# Edits to a nanobody against a fungal velvet-domain protein

## Starting design

The target was a velvet domain-containing protein from Sordariaceae, a member of a family of fungal regulators of development and secondary metabolism. The binder was a nanobody of 115 residues, numbered here sequentially along the chain. Every structure and effect reported below was computed by a prediction model, not measured, and may not reflect real binding.

Target sequence: MSTSTSGGASFVVQPPEFILTEQNINILAVVRYGPLPPTLLPEDLHALLCLGNPDAKPLADRTVYPVQTGQGLAVTGVALPGEEDRHGAPYAFFLFHNAKFPKEGNYKVGISINEDKIDLTNLAQLWSREFTVGEVAGDMRRSPGEQRIIDKLKDAGVFGAN

Starting binder sequence: EVQLVESGGGLVQAGESLRLSCAASGSIFAVLATGWYRQPPGKQREGVAAISALGKTEYAESVKGRFAISKANAKNTVYLQMNSLRPEDTAVYYCKVYLFYGTYWGQGTQVTVSS

The predicted pose of the binder on its target:
Amino acid sequence: MSTSTSGGASFVVQPPEFILTEQNINILAVVRYGPLPPTLLPEDLHALLCLGNPDAKPLADRTVYPVQTGQGLAVTGVALPGEEDRHGAPYAFFLFHNAKFPKEGNYKVGISINEDKIDLTNLAQLWSREFTVGEVAGDMRRSPGEQRIIDKLKDAGVFGAN
Amino acid sequence: EVQLVESGGGLVQAGESLRLSCAASGSIFAVLATGWYRQPPGKQREGVAAISALGKTEYAESVKGRFAISKANAKNTVYLQMNSLRPEDTAVYYCKVYLFYGTYWGQGTQVTVSS
């Protein structure tokens, strides 16, 4: 698994390597950005998901995109307790959840992190590891570091009811 | 490649309304932030209204209270509702969208408001 880091952004939770077609994926990915300067709050940022092929080229075919319930394709950043840098500066965490992939294929997800303002400022772009949607079920086990972040996201109430 | 399709322009009388649409075809890229710009005859292009990915809006002072920008993320479509139109609103209107890999402009749609 390759960790992609760009401009202070990294995946904290990568997509599962294998996903069954139409499987409901509670946690598709978690991305972290920061540390944030004092003038910027996590809720001032959004992250956007794009689906791509294994060469990290965006796919235009809407029929292959995952179905996500709840909010649209942009998600708001959240700070997590105890996840500050050594000077107390927060990071913004972005959760993509409740996804189902309708079609078999080999994919990556691309994440764009931006300031949520009218004249949008792109802060970072990164691509996940490759994953396969098909007839093979994946191992959903998490490392201790990933599980710590997932637990904090649960405690913060960012998992939607849907 | 992503293509923007603008519609809803035309000729109307002062005081009437029009609704402009801008649809991003062939793509499900989230419309991160979008804006409507206009170019009046013989003048430079100016911003009219904008909406961020999370729904924050801004308007030019000359259109506040008369125009409303909105979007339908499921359709990758942005709308500009233009009420109480005035002759000075006459312009070619352009949509601008921010997508995952960049910024795209529509071809423009003519709005003409006669007195």
């Amino acid at each position: 698994m390759s960790t992609s880091t760009s401009g202070g952004a990294s995946f904290v939770v990568q997509p599962p390597e294998f996903i069954l077609t139409e499987q409901n994926i509670n946690i598709l990915a978690v991305v972290r950005y920061g540390p944030l300067p004092p003038t910027l709050l996590p809720e001032d940022l959004h992250a956007l998901l794009c689906l791509g092929n294994p060469d990290a080229k965006p796919l235009a075919d809407r029929t292959v995109y995952p179905v996500q319930t709840g909010q649209g394709l942009a998600v708001t950043g959240v700070a997590l307790p105890g996840e500050e840098d050594r000077h107390g500066a927060p990071y913004a965490f972005f959760l993509f959840h409740n996804a189902k992939f309708p079609k078999e294929g080999n994919y990556k997800v691309g994440i764009s992190i931006n300031e949520d303002k009218i004249d949008l400022t792109n802060l970072a772009q990164l691509w996940s590891r490759e994953f396969t949607v098909g007839e093979v079920a994946g191992d959903m086990r998490r490392s201790p570091g990933e599980q710590r972040i997932i637990d904090k996201l649960k405690d913060a109430g960012v998992f939607g009811a849907n | 490649e992503v293509q923007l399709v603008e519609s809803g322009g035309g000729l109307v009388q002062a005081g009437e309304s029009l609704r402009l649409s801008c649809a991003a075809s062939g793509s499900i890229f989230a419309v991160l932030a979008t804006g409507w710009y206009r170019q009046p005859p013989g003048k430079q292009r100016e911003g009219v209204a904008a909406i961020s990915a999370l729904g924050k809006t801004e308007y030019a002072e000359s259109v506040k209270g008369r125009f409303a920008i909105s979007k339908a993320n499921a359709k990758n479509t942005v709308y500009l509702q233009m009420n109480s139109l005035r002759p000075e609103d006459t312009a070619v209107y352009y949509c601008k969208v921010y997508l995952f890999y960049g910024t795209y402009w529509g071809q423009g749609t003519q709005v003409t408001v006669s007195s």

In the starting design, all three CDRs met the target. In CDR1, the binder's I28, F29 and L32 rested against the target's Y65, C50 and L48. In CDR2, S52 hydrogen-bonded to D116, L54 lay against H46, T76 and D116, and A50 and E58 both touched I118. In CDR3, F100 sat among C50, G110, I111, S112 and W127, Y98 met L120, and Y101 reached P58 and W127. The target surface was thus largely nonpolar, with acidic D116 beside CDR2.

## A30G/A53V

The A30G/A53V mutant had about the same predicted affinity as the starting design, which stayed the working design. A30, in CDR1, had only grazed the target's L73, and G30 made no lasting contact. In CDR2, V53 kept the packing on H46 and added A74, but the backbone hydrogen bond from position 53 to D116 disappeared. F29 also gained contacts with Y65 and L73. These gains and losses may have offset one another.

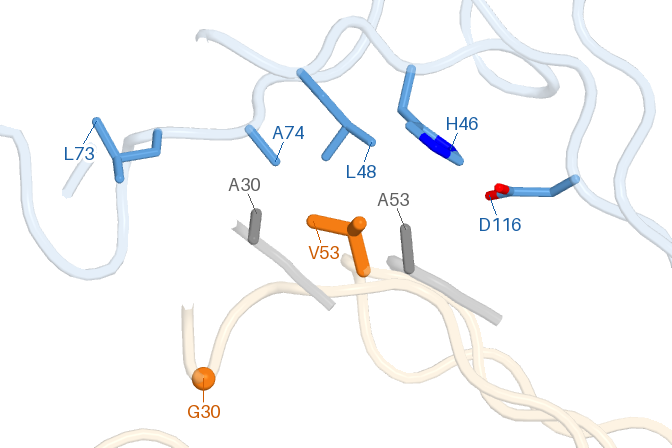
Close-up of A53V and A30G, with the old side chains gray, the new ones orange and target residues H46, L48, L73, A74 and D116 blue. Here and below, any dashes link polar atoms that lie close in one sampled model; the discussion ignores those that don't recur across predictions.

## I28P/Y98N

With I28P in CDR1 and Y98N in CDR3, predicted affinity was essentially unchanged, and the edits were not carried forward. P28 still touched the target's Y65, as I28 had, and N98 still touched L120, as Y98 had. E58 lost its contact with I118. The preserved contacts fit the flat result, and suggest that Y98 had been drawing little benefit from its ring.

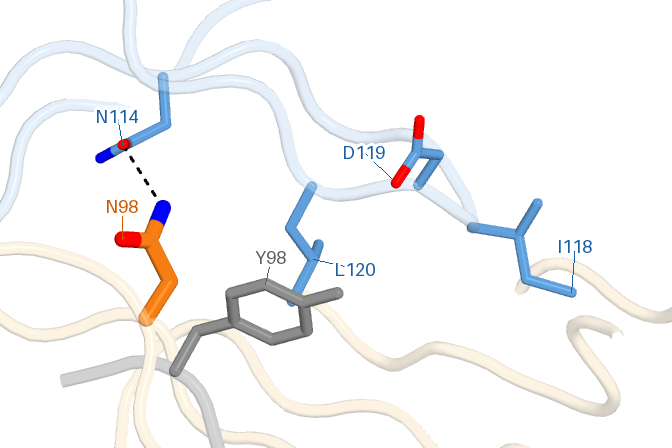
Close-up of Y98N with target residues N114, I118, D119 and L120.

## A50K/L54Y

The A50K/L54Y mutant was a poorer predicted binder than the working design, which was kept. Both positions are in CDR2: A50 had packed on the target's I118, and L54 on H46, T76 and D116. The model placed the mutant without confidence, so its new contacts cannot be read. A long, charged lysine in place of a small alanine beside I118 is one plausible source of trouble, though the larger Y54 could equally have contributed.

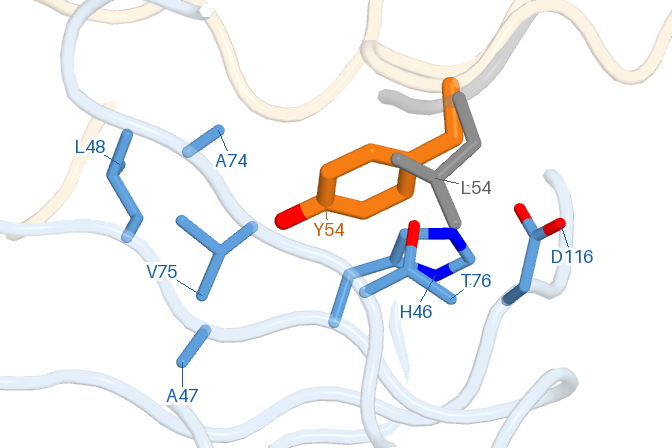
Close-up of L54Y with target residues H46, A47, L48, A74, V75, T76 and D116.

## G26N/T57S

Predicted affinity did not change appreciably in the G26N/T57S mutant, so the starting design remained the working design. G26, at the start of CDR1, had merely brushed the target's A60, and T57 in CDR2 had no lasting contact; neither replacement gained one. Elsewhere, A50 picked up L120 and K56 formed a salt bridge with D44, while E58 lost I118. Both edits lay at the margin of the interface, which probably explains their small effect.

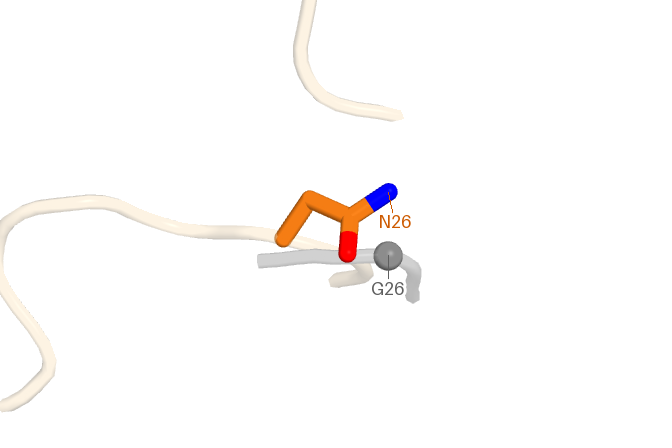
Close-up of G26N, with the old binder laid onto the new pose and no target residue close enough to be drawn.

## S52G/Y98W

The S52G/Y98W mutant was a far better predicted binder and became the working design. In CDR2, S52 had hydrogen-bonded to the target's D116, and G52 barely reached it. In CDR3, W98 kept the contact with L120 and added D119. F29 gained Y65, and A30 gained C50. Tryptophan's larger aromatic surface may have outweighed the lost hydrogen bond, but the two edits were not tested apart.

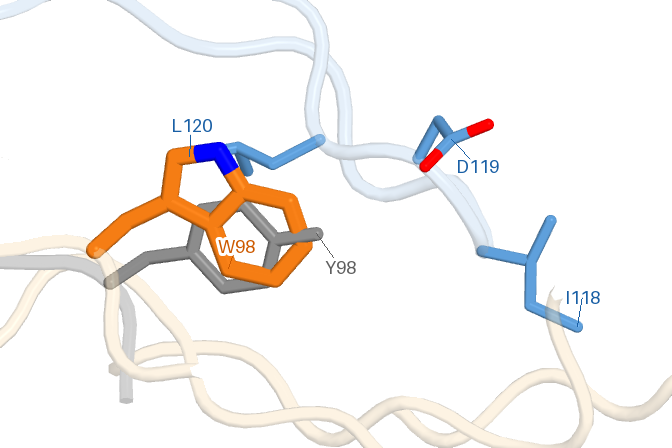
Close-up of Y98W with target residues I118, D119 and L120.

## I28L/K56H

Combining I28L in CDR1 with K56H in CDR2 gave much lower predicted affinity, and the working design stood. By this stage I28 had no lasting target contact, whereas K56 formed a salt bridge with D44 and packed on D116. No confident placement was obtained for the mutant. Histidine carries less positive charge than lysine near neutral pH, so a weaker attraction to these acidic residues is a likely factor.

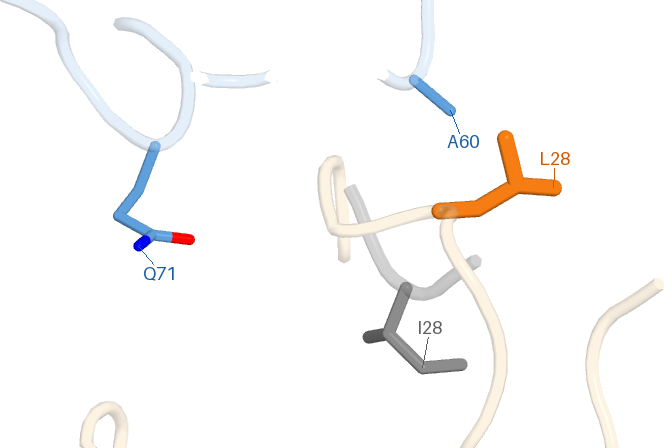
Close-up of I28L with target residues A60 and Q71.

## F29L/L54R

The F29L/L54R mutant was a far poorer predicted binder and was not carried forward. In the working design, F29 in CDR1 lay against the target's A60, R62 and Y65, while L54 in CDR2 lay against H46, A74, V75 and T76. The mutant's pose was too uncertain to show what replaced them. Arginine brings a charge to a mostly nonpolar patch, and leucine lacks phenylalanine's ring; either could have hurt.

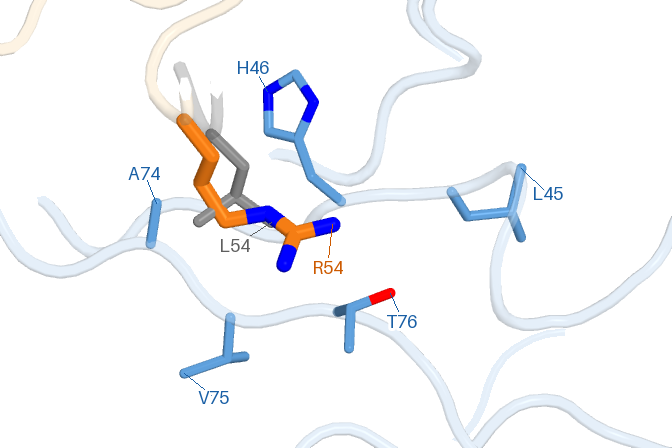
Close-up of L54R, with the variant laid onto the earlier design's pose and target residues L45, H46, A74, V75 and T76.

## A30G/L54H

Predicted affinity was much lower for the A30G/L54H mutant, leaving the working design in place. G30 lost the packing that A30 had on the target's C50 and only grazed L48. H54 kept H46 and gained a hydrogen bond to D116, but gave up A74, V75 and T76. The new polar contact apparently did not repay the lost nonpolar packing.

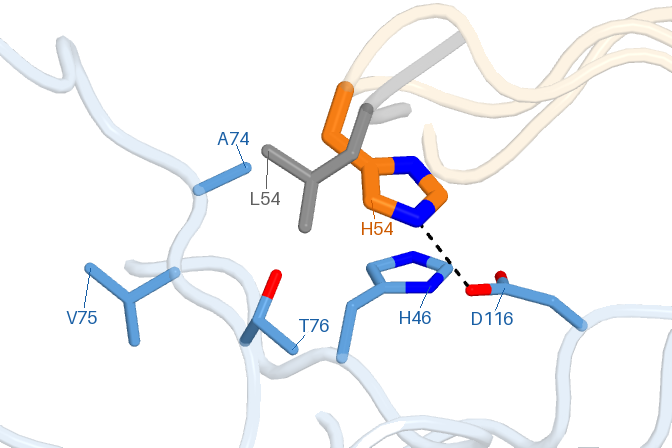
Close-up of L54H with target residues H46, A74, V75, T76 and D116.

## I28M/V31Y

The I28M/V31Y mutant, with both edits in CDR1, was a far poorer predicted binder, and the working design was retained. M28 made only slight contact with the target's R62, and Y31 touched L48 no more than V31 had. The losses lay elsewhere: A30 left C50, L32 left L120, and framework residue Y37 left D119. The bulk added in CDR1 may have disturbed its neighbors.

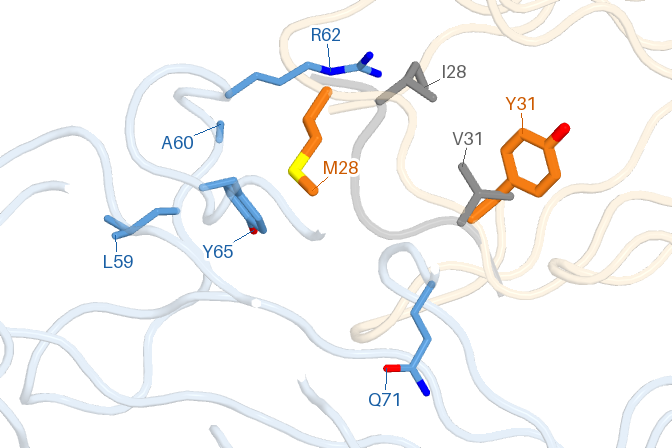
Close-up of I28M and V31Y with target residues L59, A60, R62, Y65 and Q71.

## V31I/F100Y

With V31I in CDR1 and F100Y in CDR3, predicted affinity was much lower, so neither edit was kept. I31, like V31, hardly met the target's L48. Y100 held on to C50, G110, I111, S112 and W127 and added hydrogen bonds to the backbone of I111 and L126, but lost its packing on P58 and Q125. A30 also lost C50, and W98 lost D119. The contacts do not fully account for so large a drop, though a polar hydroxyl may suit this mainly nonpolar site poorly.

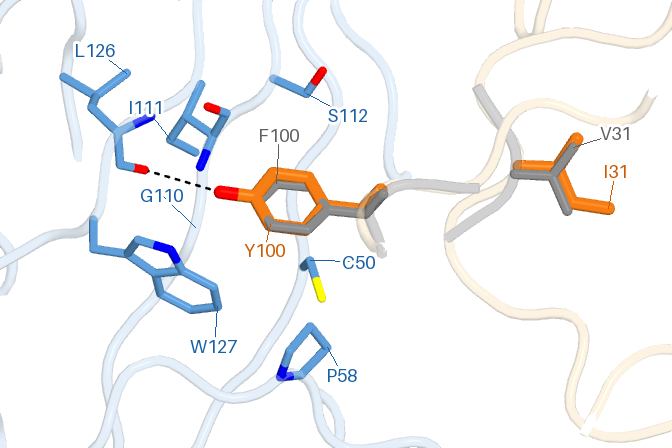
Close-up of F100Y and V31I with target residues C50, P58, G110, I111, S112, L126 and W127.

## F29Y/G52F

The F29Y/G52F mutant was a better predicted binder and became the working design. In CDR1, Y29 kept the target's A60 and Y65, gained L59, and hydrogen-bonded to the backbone of L59 and A60, while losing R62. In CDR2, F52 packed on D116, K117 and L120, where G52 had barely touched D116. Y37 lost D119, and L54 lost H46. Both new side chains offered more contact than the old ones, so the gain cannot be assigned to either.

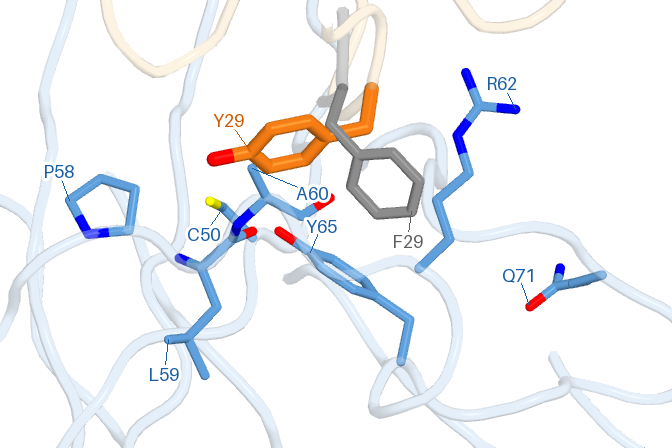
Close-up of F29Y with target residues C50, P58, L59, A60, R62, Y65 and Q71.

## A30Y/F52N

Predicted affinity was higher again for the A30Y/F52N mutant, which replaced the working design. A30 had touched only the target's C50; Y30 packed on L48, C50, L59 and Y65 and hydrogen-bonded to the backbone of L51 and L59. N52 gave up K117 and L120 but hydrogen-bonded to D116 and reached H46. K56 gained a hydrogen bond to the backbone of E43, and E58 gained D116 and K117. Some CDR1 contacts were lost, at Y29, L32 and A33. A large aromatic at 30 and a polar side chain beside D116 both look favorable, but they arrived together.

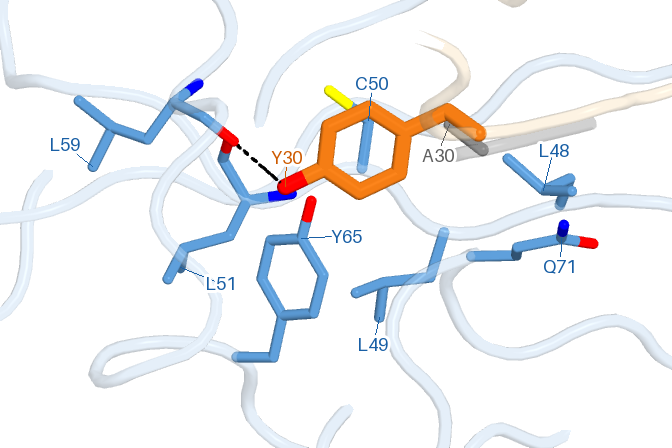
Close-up of A30Y with target residues L48, L49, C50, L51, L59, Y65 and Q71.

## V31Y/A33F

The V31Y/A33F mutant was a far poorer predicted binder, and the working design was unchanged. Both CDR1 edits increased direct contact: Y31 packed on the target's L48, and F33 on H46 and L120. K56 also formed a salt bridge with D116. Y30, however, lost L48 and its hydrogen bonds to the backbone of L51 and L59. The added bulk probably cost more at Y30 than it gained.

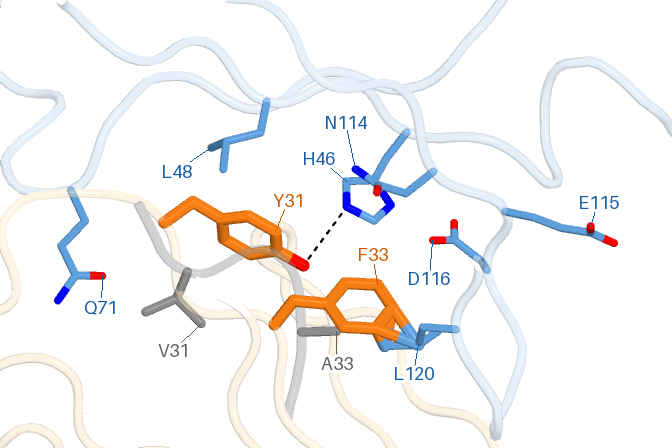
Close-up of V31Y and A33F with target residues H46, L48, Q71, N114, E115, D116 and L120.

## Y30S/L54V

Replacing Y30 with serine and L54 with valine lowered predicted affinity, and the working design was kept. S30 retained the target's C50 and hydrogen-bonded to Y65, but lost L48, L59 and the backbone hydrogen bonds made by Y30. V54 kept A74 and V75 and lost T76. N52 gained a hydrogen bond to H46. Both new side chains were smaller, which probably left less surface buried.

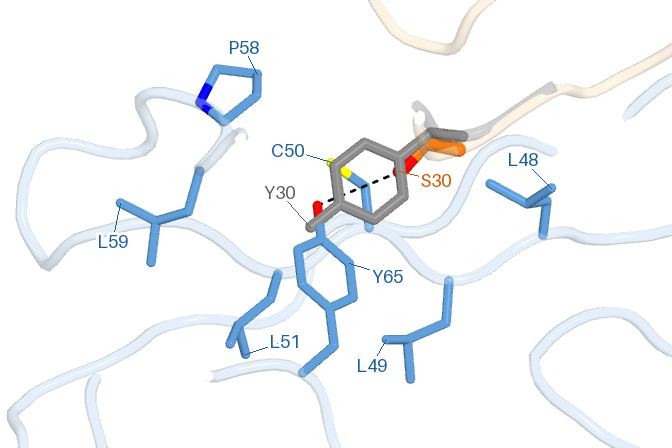
Close-up of Y30S with target residues L48, L49, C50, L51, P58, L59 and Y65.

## L32P/K56T

The L32P/K56T mutant had much lower predicted affinity and was not adopted. P32, in CDR1, still packed on the target's L48 but lost the backbone hydrogen bond that L32 made to H46. T56, in CDR2, lost K56's contacts with E43 and D116. Y30 lost C50 and its backbone hydrogen bonds, despite new hydrogen bonds from W98 and Y101. Proline has no backbone N–H in a chain and is rigid, so it may have disturbed CDR1; the loss of lysine's charge is a second candidate.

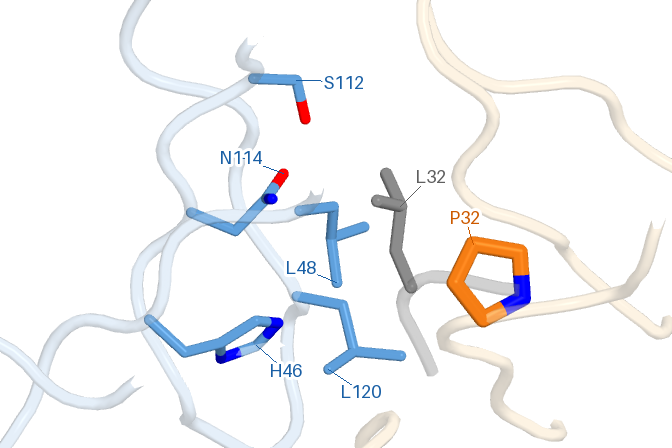
Close-up of L32P with target residues H46, L48, S112, N114 and L120.

## L54G/F100V

The L54G/F100V mutant was a far poorer predicted binder, so the working design stayed. G54 barely touched the target's A74, where L54 had packed on A74, V75 and T76. V100 only skimmed the site that F100 had filled among C50, P58, G110, I111, S112, Q125 and W127. Y101 lost P58, while L32 gained N114. Two large nonpolar side chains had been cut down at once, a likely reason for the drop.

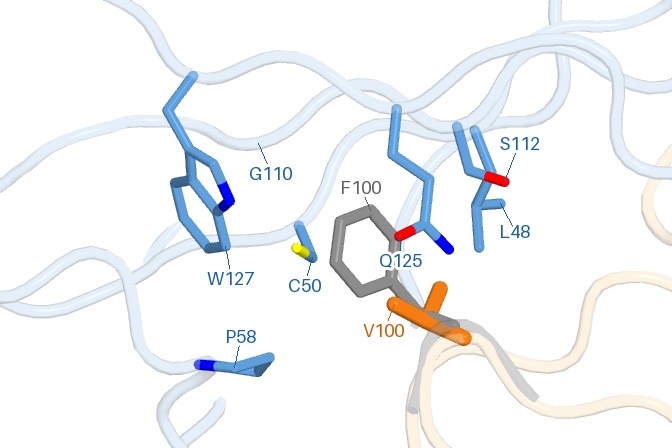
Close-up of F100V with target residues L48, C50, P58, G110, S112, Q125 and W127.

## Y30K/L54M

Predicted affinity was much lower for the Y30K/L54M mutant, and its edits were not carried forward. K30 kept the target's L48, C50 and Y65 and gained G72, but lost L59 and the hydrogen bonds to the backbone of L51 and L59. M54 kept A74, V75 and T76 and added H46, so its contacts do not explain the loss. Lysine's charge may be a poor match for the largely nonpolar surface around position 30.

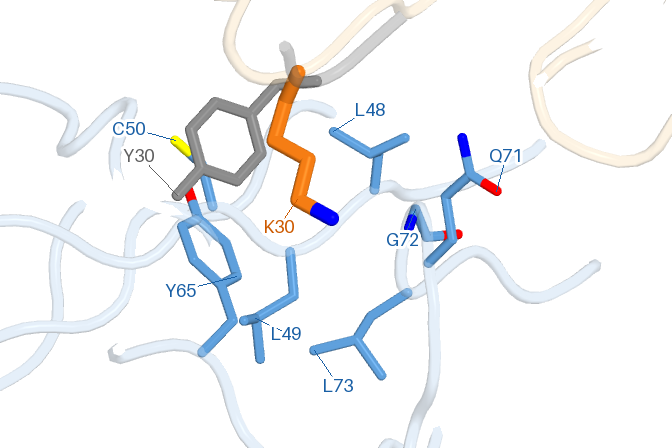
Close-up of Y30K with target residues L48, L49, C50, Y65, Q71, G72 and L73.

## Final design

The best design overall was the A30Y/F52N mutant, which differed from the start by F29Y, A30Y, S52N and Y98W. It was a far better predicted binder than the starting design.

Final binder sequence: EVQLVESGGGLVQAGESLRLSCAASGSIYYVLATGWYRQPPGKQREGVAAINALGKTEYAESVKGRFAISKANAKNTVYLQMNSLRPEDTAVYYCKVWLFYGTYWGQGTQVTVSS

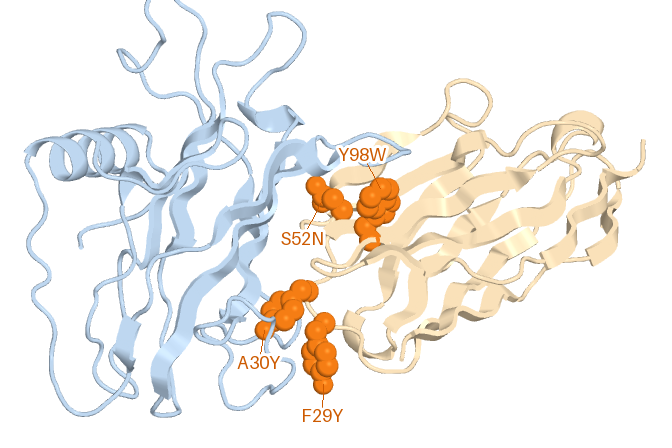
The whole final complex, with the target pale blue, the binder pale orange and the side chains that differ from the start shown as orange spheres.

## What this target wants from a binder

The predictions favored large aromatic side chains in CDR1 and CDR3. Y30 covered the target's L48, C50, L59 and Y65; serine and lysine there scored lower, though always alongside a change at L54. Y29 met A60 and R62. W98, against L120, entered with a large gain shared with S52G, whereas asparagine there, paired with I28P, made no difference. F100 filled the site around C50, I111 and W127, and both tyrosine and valine accompanied large losses.

In CDR2, the predictions favored leucine at 54, facing A74, V75 and T76. Tyrosine, arginine, histidine, valine, glycine and methionine all appeared in poorer mutants, but never alone. At 52, asparagine beside D116 appeared in the best design, although glycine and phenylalanine had each been part of an earlier gain. Lysine at 56 suited the acidic neighborhood of E43, D44 and D116; histidine and threonine came with large losses.

The predictions advised against extra bulk at V31 and A33, proline at L32, and charge at position 30 or 54. Each warning rests on paired edits, so single changes would be needed to confirm it. G26 and T57, at the margin, offered little to gain.